Tuning a nanobody against a GINS subunit protein

The target is a GINS subunit domain-containing protein from Thermoprotei, possibly a single domain of it. The binding site combines a helical surface with neighboring strands and loops, mixing aromatic and aliphatic side chains with charged ones.

Target sequence: MVLPLEAYLRLVKARRLMGSVRVLALRDLGRLPVDREWIEVRRGDEVSLPLWLALELSRRGYVELREGGLRDAELHRYHLLERGSKGGKLAEVREDVYLVAGLALGRLYREGSGESLVRADRMRSVLANLLDMRLGKLVNAVVSVGDRQPSEVTSVLEEMLLFKFLRRALEAWRSSVLGYAELWSR

Starting nanobody: QVQLVESGGGLVQAGGSLRLSCTASGYIFTVDVMAWYRQAPGKERELVAAITSSGLAAYADSVKGRFTISRDNTKNTVSLQMDSLKPEDTAVYYCNAMIFDDDNPRVSTFWGQGTQVTVSS

Residues are numbered sequentially along each chain, not by an antibody scheme, and CDR1 to CDR3 are the nanobody's variable loops. All structures here are modeled, and every effect on binding is an estimate untested by experiment. Each step mutates the working design, the best so far, and is compared with it.

What happens when Pro105, in CDR3, is changed to Leu?

Prediction: The variant is a far poorer predicted binder. The proline lies against the target's Arg27 and Tyr62, but with leucine no reliable complex emerges. Proline restricts the backbone, so its ring may help shape this loop. The starting design stays.

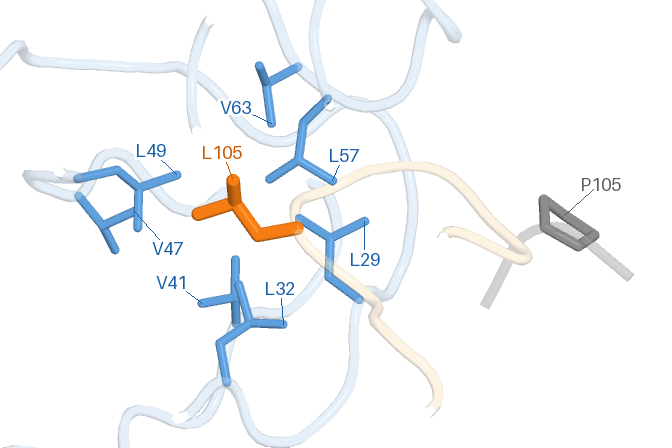
Pro105 to Leu, overlaid on the earlier pose near target Leu29, Leu32 and Leu57, with the old side chain gray, the new one orange and target residues blue. Here and below, any dashes link polar atoms that lie close in one sampled model; only those that persist from model to model count as bonds in the text.

How does Phe100 to Thr, also in CDR3, fare?

Prediction: It is predicted to diminish binding sharply. Phenylalanine rests against the target's Glu56, Leu57, Arg60 and Tyr62, while its backbone hydrogen bonds to Arg60. The variant has no dependable pose, probably because threonine is too small to cover that surface. Phe100 stays.

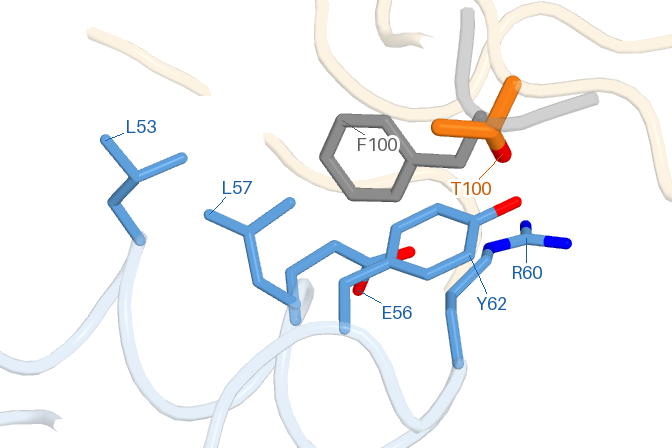
Phe100 to Thr, with target Glu56, Leu57, Arg60 and Tyr62.

What does Ala57 to Thr do in CDR2?

Prediction: Predicted binding is about the same. Alanine grazes the target's Ala14 and Leu17, and threonine only Leu17. The nanobody's Ser54 gains a hydrogen bond to target Glu56, and its Leu56 meets target Leu55, but these bring no clear benefit. The mutation is set aside.

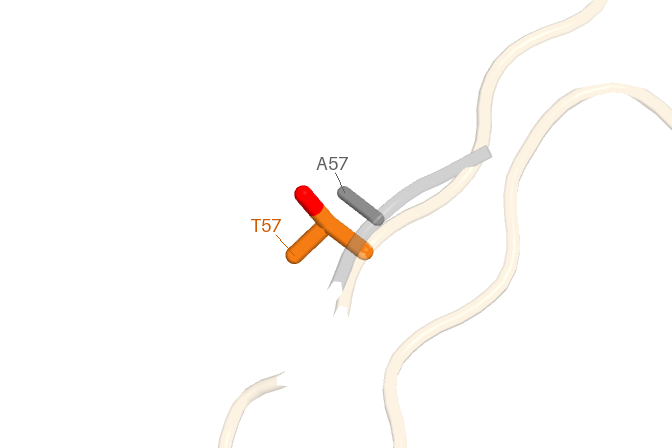
Ala57 to Thr, with no target residue close enough to be drawn.

What follows from Arg106 to Tyr in CDR3?

Prediction: This variant is a better predicted binder. Arginine forms a salt bridge with the target's Glu40. Tyrosine instead sits against target Arg27 and Tyr62 and makes a backbone-to-backbone hydrogen bond with Asp28, while the nanobody's Val107 loses contact with Tyr62. An aromatic ring suits flat arginine and tyrosine neighbors, and this fit plausibly outweighs the lost charge pair. Tyr106 joins the working design.

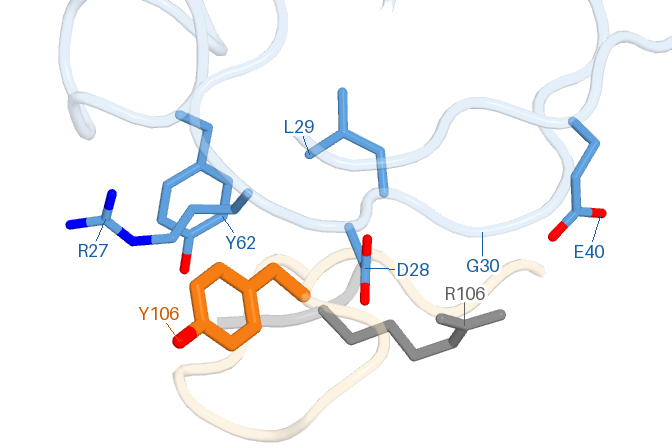
Arg106 to Tyr, with target Arg27, Asp28, Glu40 and Tyr62.

How does the nanobody respond to Phe100 to Arg?

Prediction: The mutation is predicted to diminish binding greatly. The ring's contacts with target Glu56, Leu57, Arg60 and Tyr62 give way to no credible pose. Arginine is large, but it is flexible and could bring positive charge beside target Arg60, so size alone seems insufficient. Phe100 is retained.

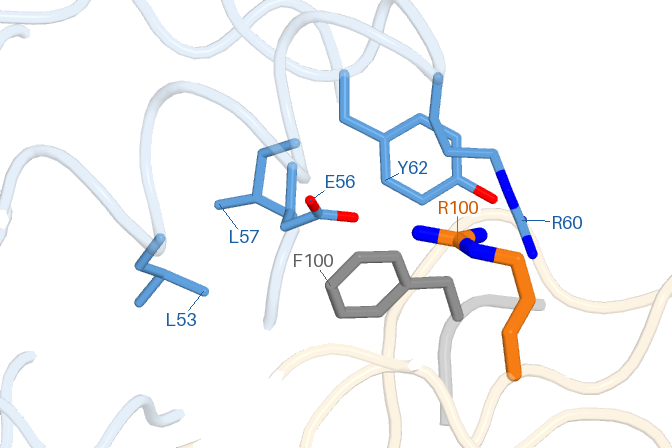
Phe100 to Arg, overlaid on the earlier pose, with target Glu56, Leu57, Arg60 and Tyr62.

What is the effect of Ser53 to Val in CDR2?

Prediction: It is predicted to boost binding greatly. Serine has no steady contact, and valine only brushes the target's Glu56, while the nanobody's Leu56 gains packing against target Leu55. These changes hardly explain so large a gain, especially as the Leu55 contact also appears with Thr57. Branched valine may steady the loop. Val53 is carried forward.

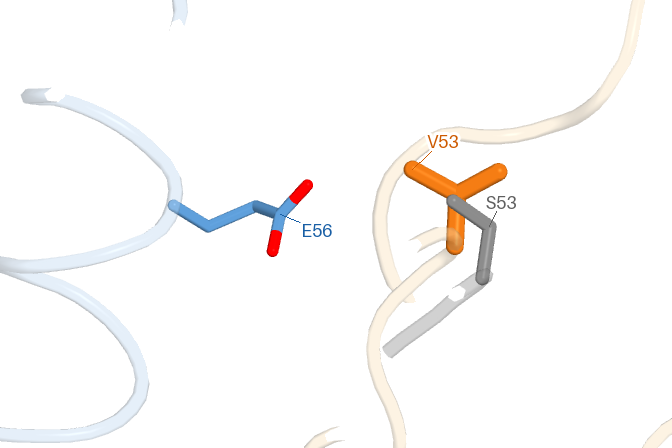
Ser53 to Val, with target Glu56.

Where does Thr109 to Val, in CDR3, leave the design?

Prediction: It is an about equally good predicted binder. Threonine lies against the target's Trp38, whereas valine meets Pro33, and the nanobody's Lys64 loses contact with target Leu11. The two side chains have similar shapes and may simply trade one nonpolar contact for another. Thr109 stays.

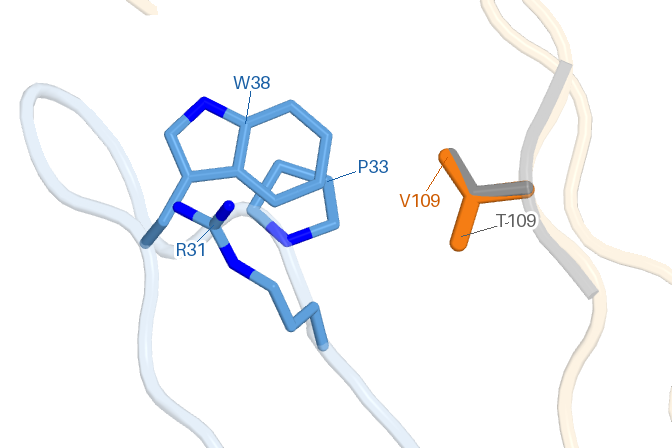
Thr109 to Val, with target Arg31, Pro33 and Trp38.

What comes of Asn104 to Lys in the same loop?

Prediction: Predicted binding is essentially unchanged. Asparagine touches and hydrogen bonds to the target's Asp28. With lysine, nanobody positions 104 and 102 both make backbone hydrogen bonds to target Arg27 instead. The nanobody's Tyr106 loses its Arg27 packing and Asp28 bond, and its Met98 leaves target Leu53. Gains and losses appear to cancel, and Asn104 remains.

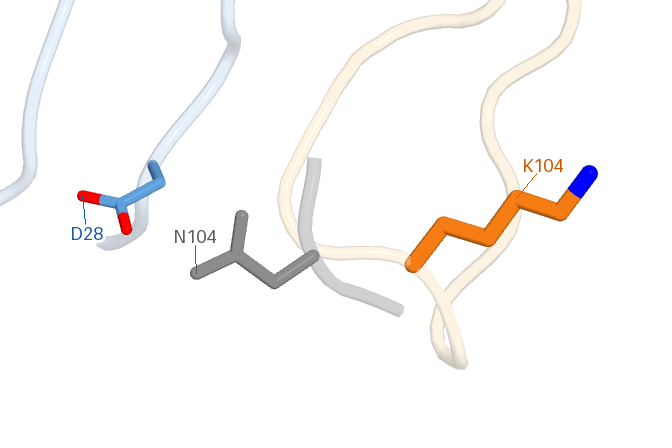
Asn104 to Lys, with target Asp28.

How does Thr52 to Leu play out in CDR2?

Prediction: The result is a much poorer predicted binder. Threonine both packs against the target's Glu56 and hydrogen bonds to it. Leucine yields no trustworthy pose, perhaps because it adds bulk and has no hydroxyl to offer the carboxylate. Thr52 is kept.

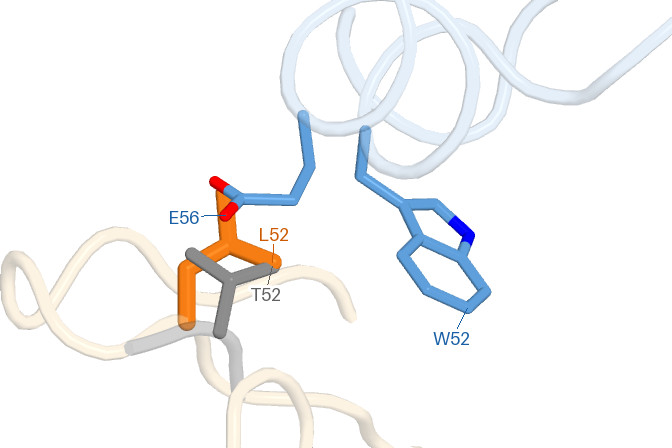
Thr52 to Leu, with target Trp52 and Glu56.

What about Ala57 to Ile?

Prediction: Isoleucine is predicted to boost binding. Like alanine, it only skims the target's Ala14 and Leu17. However, the nanobody's Leu56 now packs against target Leu17 and Trp52, and its Asp61 forms a salt bridge with target Arg15. The benefit is probably indirect, with a larger nonpolar side chain seating its neighbors in a way threonine does not. Ile57 enters the working design.

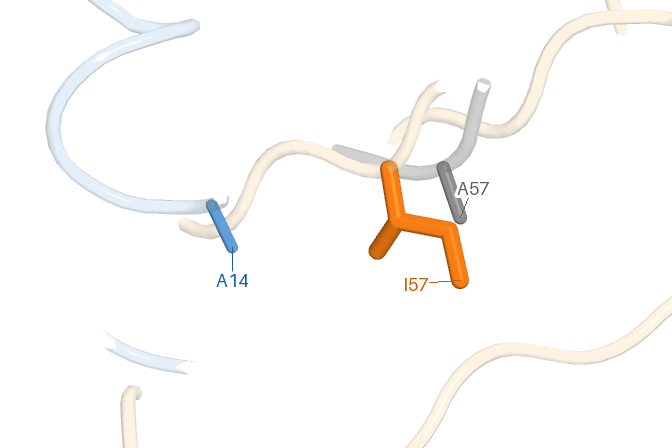
Ala57 to Ile, with target Ala14.

What does Pro105 to Ala do?

Prediction: The variant is a poorer predicted binder. In the working design, proline lightly touches the target's Asp28, Leu29 and Gly30, whereas alanine rests on Arg27. The nanobody's Asp102 and Val107 gain contacts with target Tyr62, and its Glu46 pairs with target Arg36. But nanobody Asn104 loses its hold on Asp28, and Met98 its contact with Leu53. As both a larger and a smaller replacement fare worse, proline's backbone constraint is the likely asset. Pro105 stays.

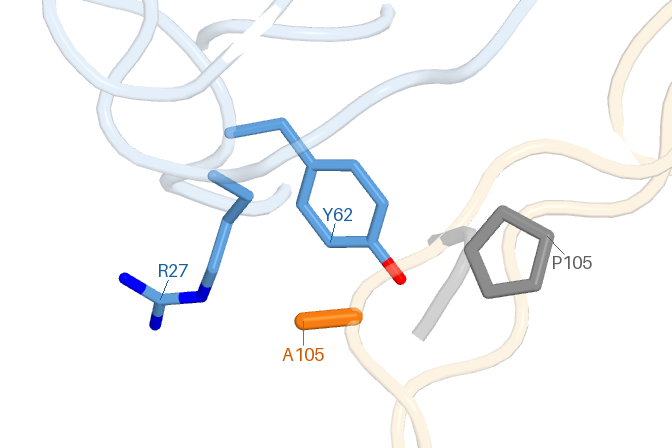
Pro105 to Ala, with the old binder overlaid on the new pose beside target Arg27 and Tyr62.

How does Val31 to Ile, in CDR1, compare?

Prediction: Predicted binding holds about level. Neither side chain makes steady contact with the target, which probably leaves the extra carbon little to do. Val31 remains.

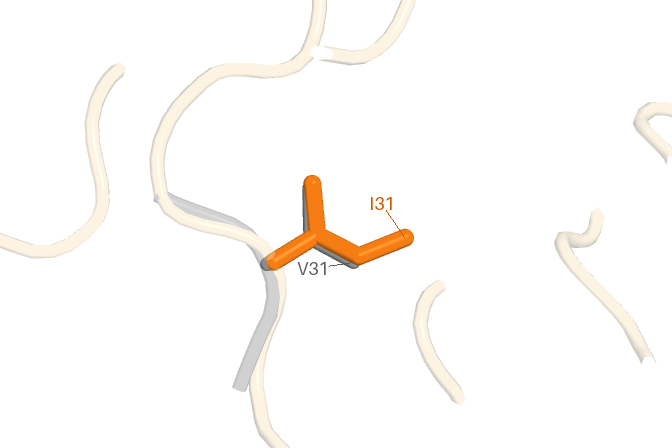
Val31 to Ile, with no target residue near enough to be shown.

What results from Asp101 to Pro in CDR3?

Prediction: It is predicted to diminish binding markedly. The backbone hydrogen bond to the target's Tyr62 survives, but contacts shift elsewhere. The nanobody's Tyr37 and Met98 lose target Trp38, its Ala58 loses target Leu17, and its Asp32 comes near the like-charged target Glu56. New links from nanobody Glu46 and Leu47 to target Arg36 and Asp35, respectively, do not appear to compensate. Proline may bend the loop and displace the nanobody. Asp101 is retained.

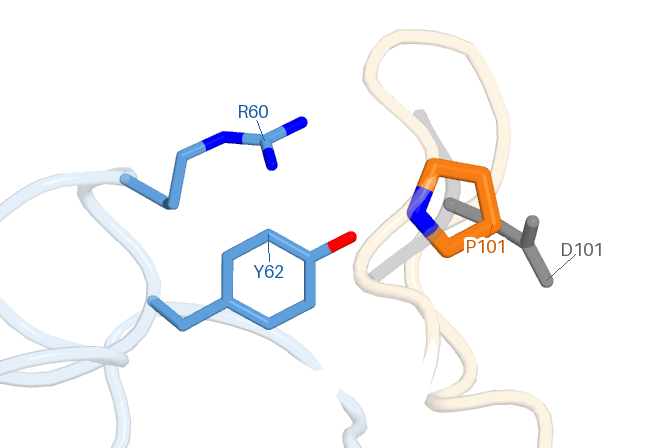
Asp101 to Pro, with target Arg60 and Tyr62.

What happens with Thr52 to Tyr?

Prediction: This is a far poorer predicted binder. Threonine's packing and hydrogen bond with target Glu56 are replaced by no settled pose. Tyrosine has a hydroxyl, but at the end of a large ring. Together with leucine, this suggests the position needs a compact hydrogen bond donor. Thr52 stays.

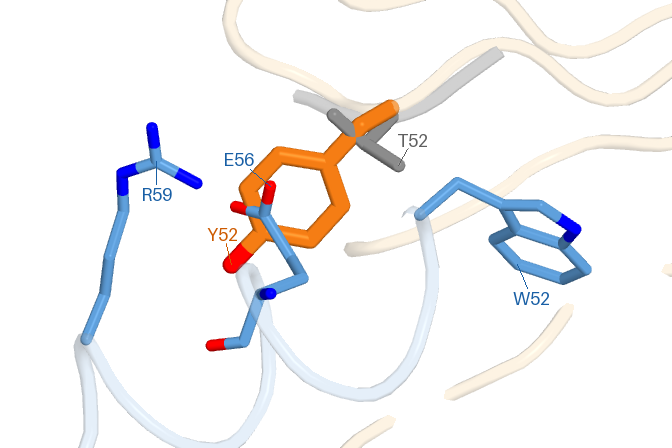
Thr52 to Tyr, overlaid on the earlier pose, with target Trp52, Glu56 and Arg59.

What does Phe100 to Asp bring?

Prediction: It is predicted to diminish binding severely. Phenylalanine spans target Glu56, Leu57, Arg60 and Tyr62, while aspartate gives no convincing complex. Although an acid could in principle pair with Arg60, all three polar replacements fare badly, pointing to a need for broad nonpolar packing. Phe100 remains.

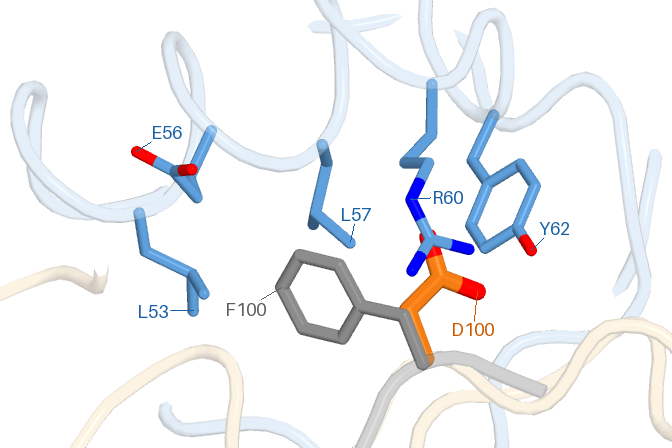
Phe100 to Asp, overlaid on the earlier pose, with target Glu56, Leu57, Arg60 and Tyr62.

The best design carries Ser53 to Val, Ala57 to Ile and Arg106 to Tyr. It is a far better predicted binder than the start, and its interface is modeled with confidence.

Final nanobody: QVQLVESGGGLVQAGGSLRLSCTASGYIFTVDVMAWYRQAPGKERELVAAITVSGLIAYADSVKGRFTISRDNTKNTVSLQMDSLKPEDTAVYYCNAMIFDDDNPYVSTFWGQGTQVTVSS

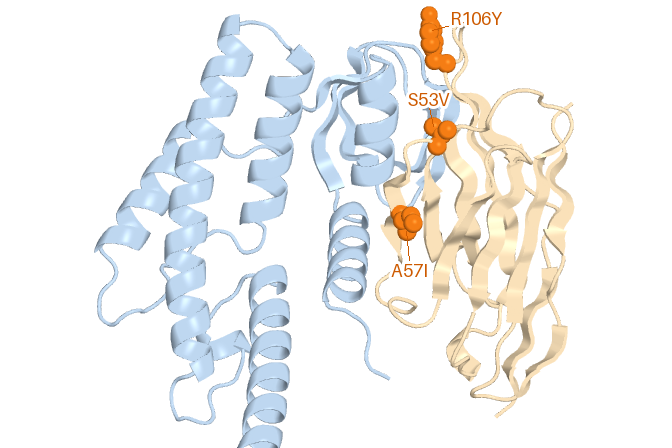
The final complex, with the target pale blue, the nanobody pale orange and side chains that differ from the start as orange spheres.

The predictions favor aromatic packing around the target's Tyr62, supplied by nanobody Phe100 and Tyr106, and a small hydroxyl side chain at nanobody position 52 facing target Glu56. They also favor proline at 105 and branched nonpolar residues at 53 and 57, which seem to act indirectly.

In the final model, nanobody Val33, Leu47, Ala50, Leu56 and Ala58 cover target Trp52, while Tyr37, Met98, Thr109 and Trp111 meet target Trp38. Nanobody Asp32 and Asp102 pair with target Arg60, and Asp61 with Arg15. Most of these supporting positions are not varied, so their individual worth is uncertain.

Nanobody positions 31, 104 and 109 tolerate the replacements tried. The predictions argue against polar or charged side chains at 100, bulky ones at 52, adding proline at 101 and removing it at 105.